The target is a Kazal-like domain-containing protein from Sophophora.

Target sequence: MHMLLNVLLVSLVLGQVSARCPERCPDTEEVVWARSPFCNAYRNKCYFDKAKCQNPELTITSKFECQKYCATSCGAVYQPTGGIYNGVLKKFSNECEKLAHSCITGETFVDI

Starting binder sequence: DELLVQAIQKALVLIAQDIQIIRQRKRQREGGESEEERERDREEIRILMFALKIAKIQINYLKKKGNKEAKKLLEINEFSEEKLKKLQ

The predicted pose of the binder on its target:
């Protein structure tokens, strides 16, 4: 009886931790390079973990290997987005252009 | 004044993250929102709009003192306000 209850309690705790995706991340820049299949630069491990929750195929790589797969062309879709980098707002015509810029430069943004 | 600039920068980043969280929740609930969920989002939006107004007062104080960072902070504040209004 007690052994089964303890197993259930441990399983519930572990399941809850495993199921949670971070909603808030620190704003420190400790870039993580990852692709699936296109390369993206993530501001830190927390941002990578958040993205991996949405795309389980996302795999950490080196900067050099990842940058071979930066997006080189974005559609002419106007859905403006922004990012904060070093206290400065930078605007992009769409998310693809923001991600491509980050991939090429290694500059990672806090989404806005 | 440097400490104030840093505090406003941090506050604006936290507000931006909260705006993204609300936006993502609304997207995930597309077509299935309860009235309780909508009212929670509206109240959180009101709180964030108020926080942006307070930050703007502080940014304008820095602007009056000739602080060079005030313009950058105002641009972030105004962009965040626009995004939040679209969620209302």
């Amino acid at each position: 009886m007690h052994m089964l209850l303890n197993v259930l309690l441990v399983s519930l705790v572990l399941g809850q931790v495993s199921a949670r995706c971070p909603e808030r991340c620190p704003d420190t820049e400790e870039v993580v390079w990852a692709r699936s299949p296109f390369c993206n630069a993530y501001r830190n491990k927390c941002y990578f973990d958040k993205a991996k929750c949405q795309n389980p195929e996302l795999t950490i790589t080196s900067k050099f290997e990842c940058q071979k797969y930066c997006a080189t062309s974005c559609g002419a879709v106007y859905q403006p987005t922004g990012g904060i980098y070093n206290g400065v707002l930078k605007k992009f015509s769409n998310e693809c252009e923001k991600l491509a810029h980050s991939c090429i430069t290694g500059e990672t943004f806090v989404d806005i | 004044d440097e400490l104030l600039v840093q505090a406003i920068q941090k506050a604006l980043v936290l507000i931006a993250q909260d705006i993204q969280i609300i936006r993502q929740r609304k997207r995930q609930r597309e077509g299935g929102e309860s009235e309780e969920e909508r009212e929670r989002d509206r109240e959180e939006i009101r709180i964030l709009m108020f926080a942006l107004k307070i930050a703007k007062i502080q940014i304008n104080y820095l602007k009056k003192k000739g602080n060079k960072e005030a313009k950058k902070l105002l641009e972030i504040n105004e962009f965040s306000e626009e995004k939040l209004k679209k969620l209302q």

Every structure and binding outcome here is computed; none has been measured.

## Mutant 1: Ile76Leu and Phe79Ile

Both changes fall in the binder's third helix, where Ile76 rests against target Ile84 and Leu89, and Phe79 against target Gly82, Leu89, Lys91 and Ile112. The mutant is a poorer predicted binder and cannot be placed reliably, so the starting sequence remains the working design. Both replacements are hydrophobic, suggesting that shape matters too.

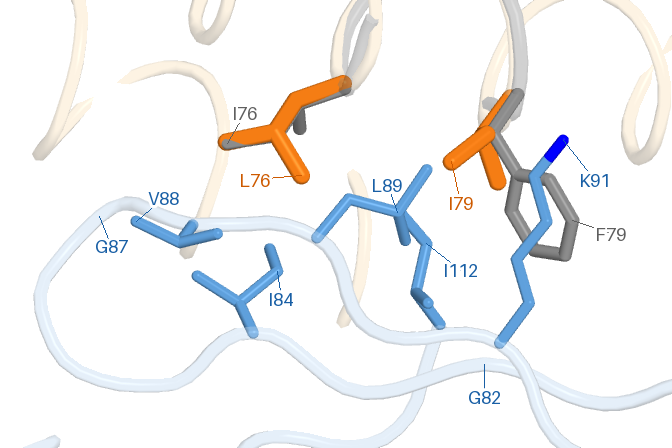
Ile76Leu and Phe79Ile near target Ile84, Leu89 and Lys91, with old side chains gray, new ones orange and target residues blue. Here and below, any dashes link polar atoms that lie close in one sampled model; the description keeps to bonds found in a majority of the models.

## Mutant 2: Asn60Lys and Phe79Trp

Asn60, in the second helix, makes no consistent target contact, while Phe79 covers the patch around target Leu89. This is a much better predicted binder and becomes the working design.

Trp79 keeps the phenylalanine's contacts, adds target Thr81 and hydrogen-bonds to the backbone of target Ile112, a bond that binder Gln20 loses. Binder Ile76 also gains target Gly87. Lys60 finds no partner, so the larger ring and its NH donor are the likelier cause, though neither change is tested alone.

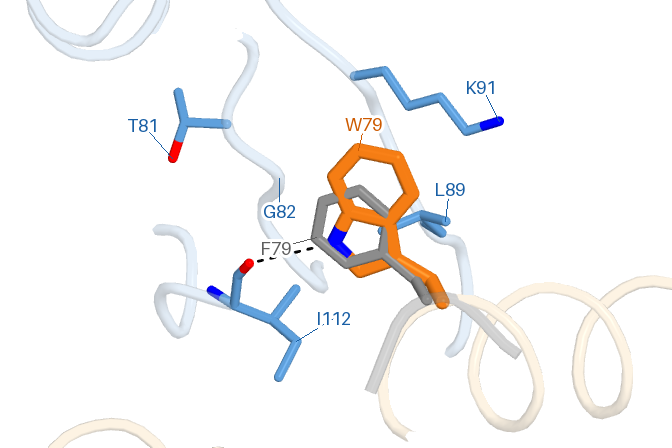
Phe79Trp among target Thr81, Gly82, Leu89, Lys91 and Ile112.

## Mutant 3: Ala16Val

Ala16, in the first helix, lies against target Ile112. Valine is predicted to be severely damaging, and no dependable pose emerges. There is probably little room beyond a methyl group.

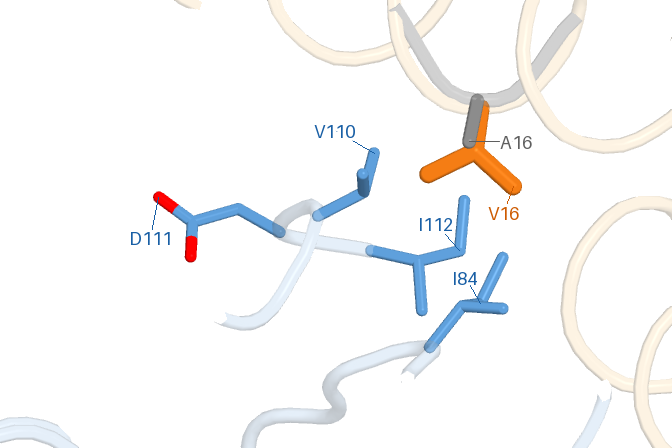
Ala16Val near target Ile84, Val110 and Ile112.

## Mutant 4: Ile76Phe

Ile76 now touches target Ile84, Gly87, Val88 and Leu89. Phenylalanine makes a far poorer predicted binder, with its placement uncertain. A flat, bulky ring may not fit where the compact isoleucine does.

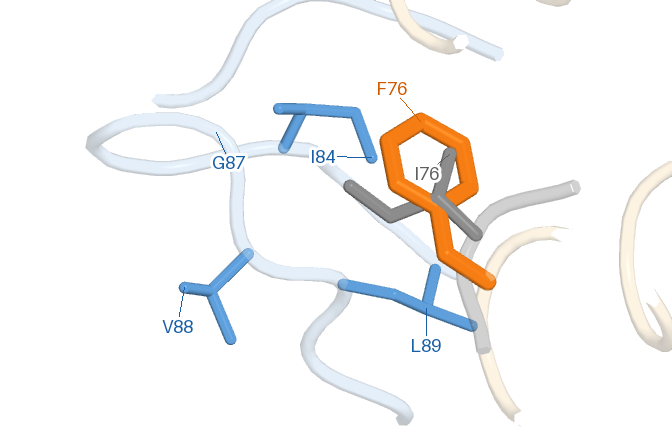
Ile76Phe beside target Ile84, Gly87, Val88 and Leu89.

## Mutant 5: Ala16Asn and Ser80Arg

Ala16 contacts target Ile112, which Ser80, in the third helix, only grazes. Together the changes are predicted to be very damaging, leaving no trustworthy complex. Either larger, polar side chain could crowd that isoleucine.

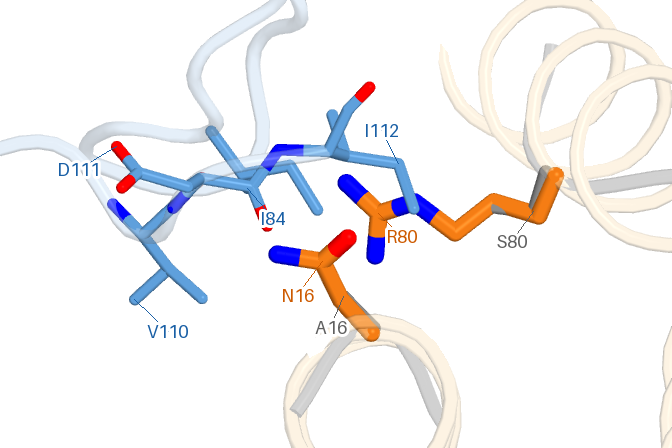
Ala16Asn and Ser80Arg around target Ile112.

## Mutant 6: Ile76Tyr

This change returns to the isoleucine lying across target Ile84 and Leu89. Predicted binding is much poorer, and the pose is unresolved. As with phenylalanine, aromatic bulk is the likely difficulty.

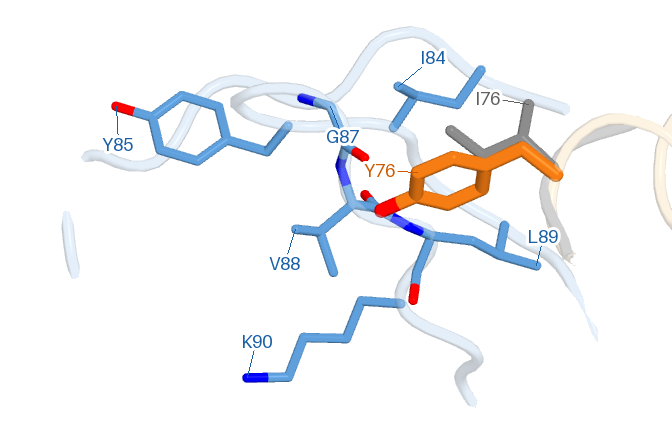
Ile76Tyr near target Ile84, Val88 and Leu89.

## Mutant 7: Asp18Val and Lys72Ile

In the first helix, Asp18 forms a salt bridge with target Arg24; in the third, Lys72 leans on target Val88. The result is a far poorer predicted binder. It docks differently, with Val18 lacking a partner and Ile72 meeting target Tyr69. Losing the charge pair may help unseat it.

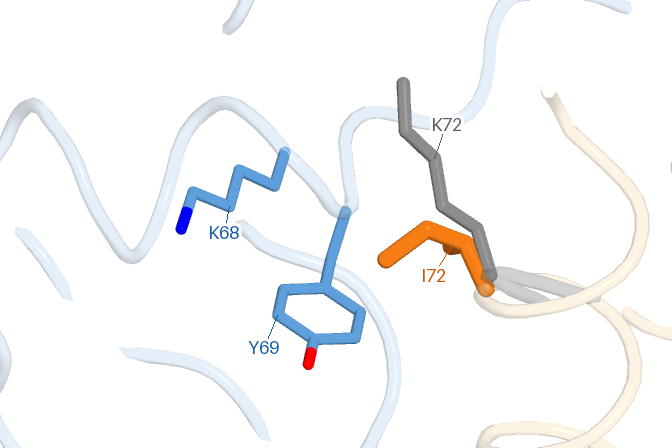
Lys72Ile near target Lys68 and Tyr69.

## Mutant 8: Gln9Phe and Ile76Thr

Gln9, in the first helix, touches target Gly87, as does Ile76 within its hydrophobic patch. The pair is predicted to be highly damaging, and the binder has no reliable position. Threonine keeps the branching but offers less nonpolar surface, though Phe9 could equally be responsible.

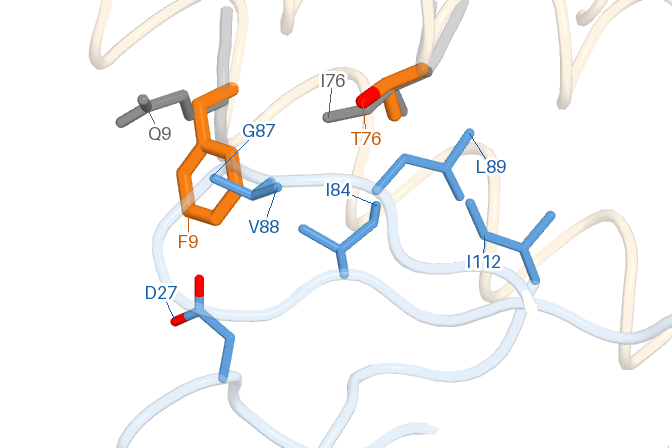
Gln9Phe and Ile76Thr near target Ile84, Gly87 and Leu89.

## Mutant 9: Gln20Thr and Lys72Ile

Gln20, in the first helix, meets target Asp111, and Lys72 meets target Val88. Predicted binding falls sharply, with no convincing pose. Both mutants carrying Ile72 fare badly, perhaps for want of lysine's reach, but each has a second change.

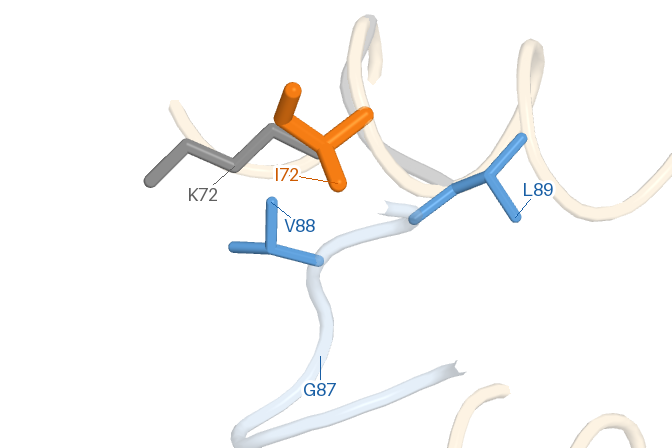
Lys72Ile beside target Gly87, Val88 and Leu89.

## Mutant 10: Glu75Leu and Ile76Glu

Glu75 brushes target Leu89, which its neighbor Ile76 contacts more fully. This mutant is a much poorer predicted binder and cannot be docked with confidence. A carboxylate at position 76 would plausibly be costly against such nonpolar residues.

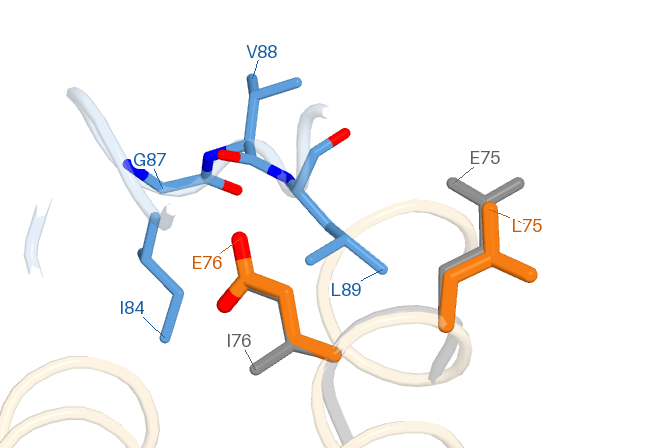
Glu75Leu and Ile76Glu near target Ile84 and Leu89.

## Mutant 11: Leu14Glu

The binder's Leu14, in the first helix, has no persistent target contact. Glutamate is predicted to be advantageous, and this mutant becomes the working design.

The pose shifts, and Glu14 makes a salt bridge and a backbone hydrogen bond with target Arg24, while binder Asp18 gains contact with the target's own Leu14. A helical turn apart, the two acids can share the arginine, which probably explains the gain.

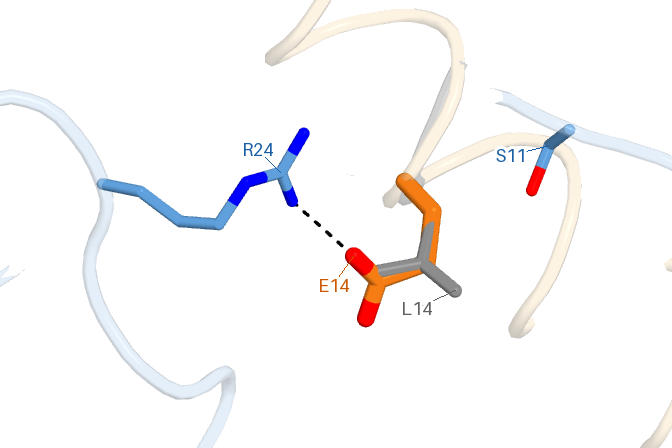
Leu14Glu with target Ser11 and Arg24.

## Mutant 12: Ala7Met and Trp79Lys

Ala7, in the first helix, has no regular partner, whereas Trp79 spans the site between target Thr81 and Ile112. The combination is predicted to be severely damaging, and no clear pose remains. Lysine is the stronger suspect, since it removes the ring and would bring positive charge near target Lys91.

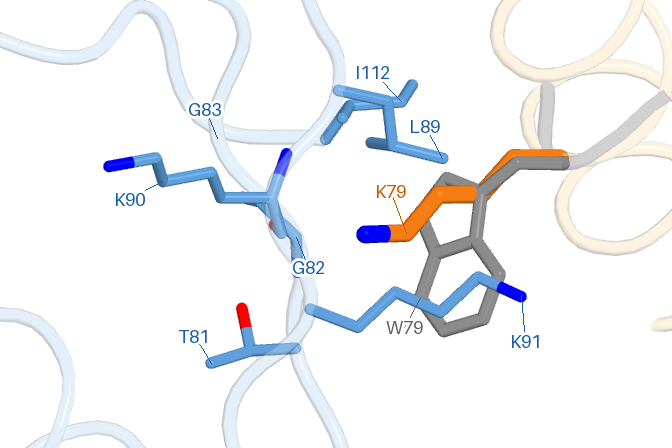
Trp79Lys near target Leu89, Lys91 and Ile112.

## Mutant 13: Ile21Tyr and Glu75Trp

Ile21, in the first helix, sits against target Leu14 and Glu23; Glu75 skims target Leu89. A far poorer predicted binder results, with doubtful placement. Either aromatic ring might be too large for its site.

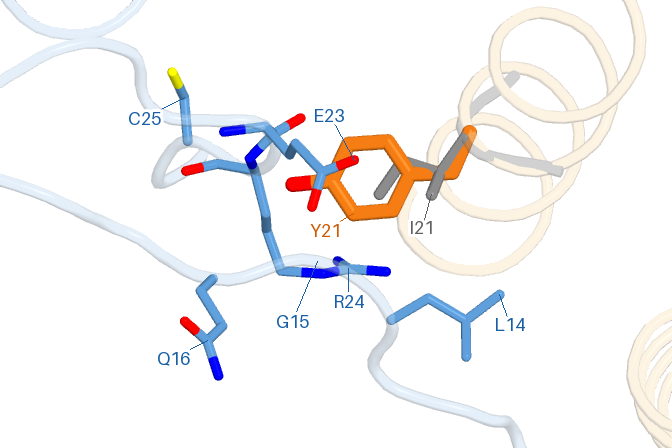
Ile21Tyr near target Leu14, Glu23 and Arg24.

## Mutant 14: Leu48Trp and Ala51Ile

In the second helix, Leu48 has no stable target contact, and Ala51 lightly touches target Val10 and Ser11. Enlarging both is predicted to be very damaging. Neither new residue engages the target, and the pose shifts: binder Arg23 gains a hydrogen bond to the backbone of target Ile112, while binder Asp18 loses target Leu14. These contacts do not explain so large a drop.

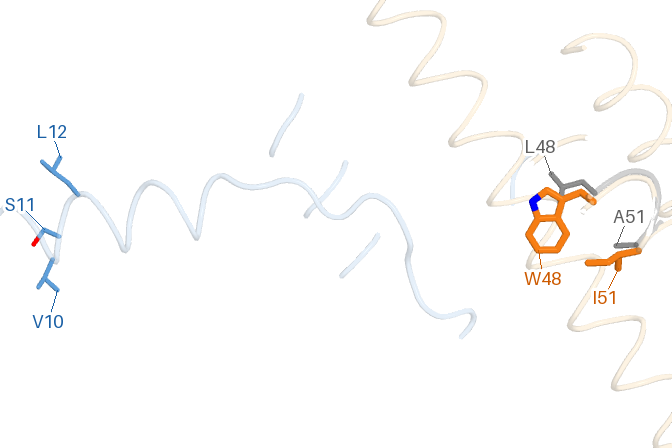
Leu48Trp and Ala51Ile near target Val10, Ser11 and Leu12.

## Mutant 15: Asp18Phe

Asp18 touches target Leu14 and pairs with target Arg24. With phenylalanine, predicted binding is far poorer and the pose indeterminate. Like the earlier valine, it cannot make the salt bridge, which points to a need for the acid.

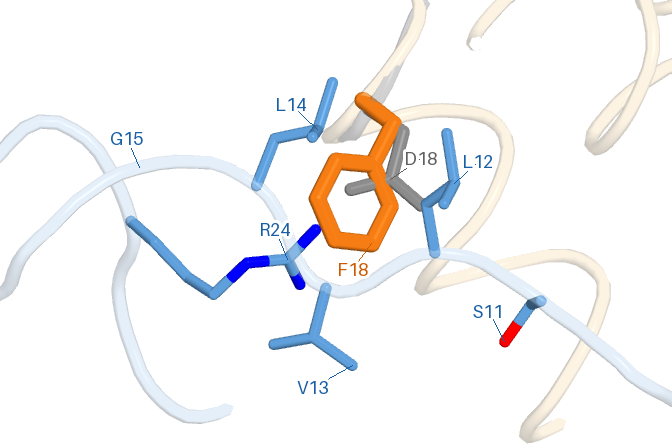
Asp18Phe near target Leu14 and Arg24.

## Mutant 16: Val13Ala and Ile54Val

Val13, in the first helix, contacts target Asp27 and Val110; Ile54, in the second, has no lasting target contact. Trimming both gives a much poorer predicted binder. Ala13 only just reaches target Val110, and in the shifted pose binder Asp18 loses target Leu14 and binder Ile19 loses target Ile112. Looser packing at position 13 seems likely, although Val54 could act through the binder's fold.

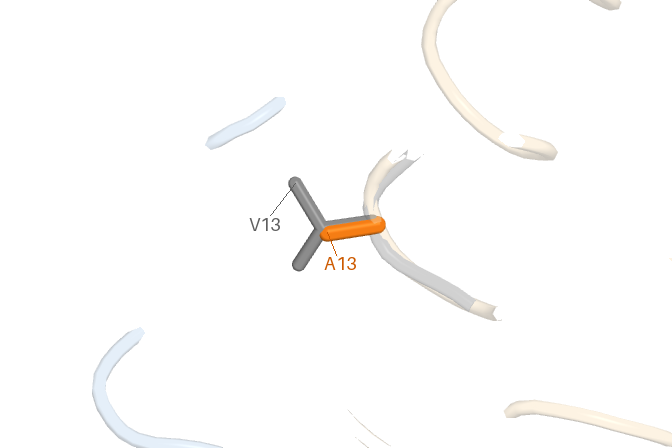
Val13Ala, with no target residue close enough to be drawn.

## Mutant 17: Ala7Pro and Gln17Arg

Ala7 makes no regular contact, while Gln17, further along the first helix, touches target Arg24 and hydrogen-bonds to the backbone of target Cys25. The changes are predicted to be highly damaging.

Arg17 trades those contacts for target Val110, a salt bridge with target Asp27 and a hydrogen bond to target Tyr47, but comes close to the like charge of target Arg43. The pose shifts, separating binder Val13 from target Asp27 and binder Ile76 from target Gly87 and Leu89. These losses may outweigh the new bonds, and Pro7, still without a partner, may distort the helix.

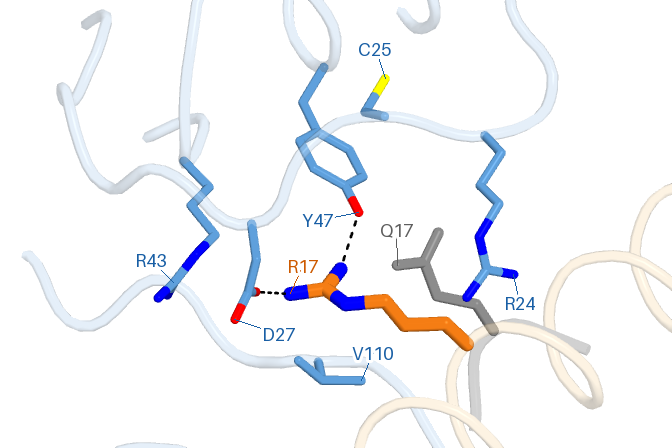
Gln17Arg among target Cys25, Asp27, Arg43 and Tyr47.

## Mutant 18: Ala7Val and Ile19Leu

Ala7 again has no partner, and Ile19, in the same helix, rests on target Ile112. This is a poorer predicted binder. Neither new residue holds a target contact, although binder Gln20 gains a hydrogen bond to the backbone of target Asp111. The lost packing at position 19 may account for the decline.

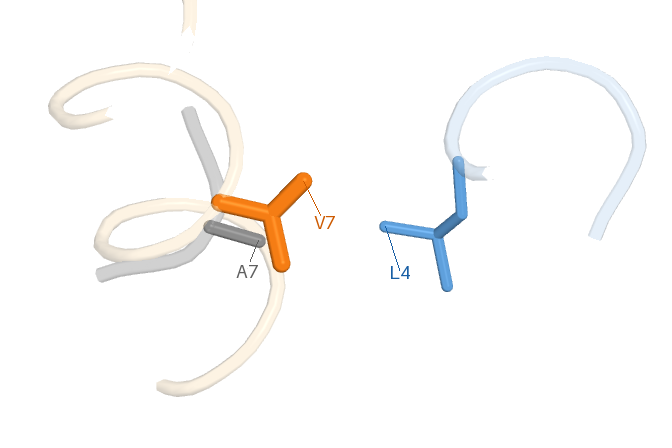
Ala7Val near target Leu4.

## What the predictions favor

The best design overall is mutant 11, carrying Leu14Glu, Asn60Lys and Phe79Trp. It is a far better predicted binder than the start, with a confidently modelled interface.

Final sequence: DELLVQAIQKALVEIAQDIQIIRQRKRQREGGESEEERERDREEIRILMFALKIAKIQIKYLKKKGNKEAKKLLEINEWSEEKLKKLQ

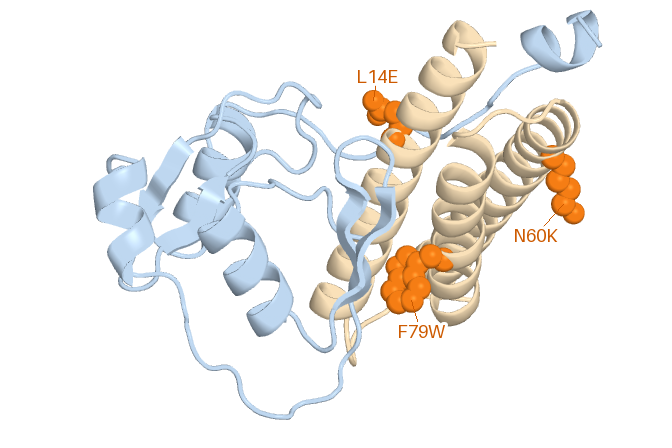
The final complex, with the target pale blue, the binder pale orange, and the side chains from Leu14Glu, Asn60Lys and Phe79Trp as orange spheres.

The binder's first and third helices carry most of the interface. In the third, the predictions favor tryptophan at 79, offering a broad ring and a hydrogen bond to the backbone of target Ile112, and isoleucine at 76 against target Ile84 and Leu89. In the first, they favor acids at 14 and 18 for target Arg24, and a small alanine at 16 against target Ile112.

Val13, Gln17, Ile19, Gln20, Ile21 and Lys72 also seem worth keeping in the binder, though each is changed only alongside another residue. The clearest things to avoid are aromatic rings at 76, extra bulk at 16 and a hydrophobic replacement for the acid at 18.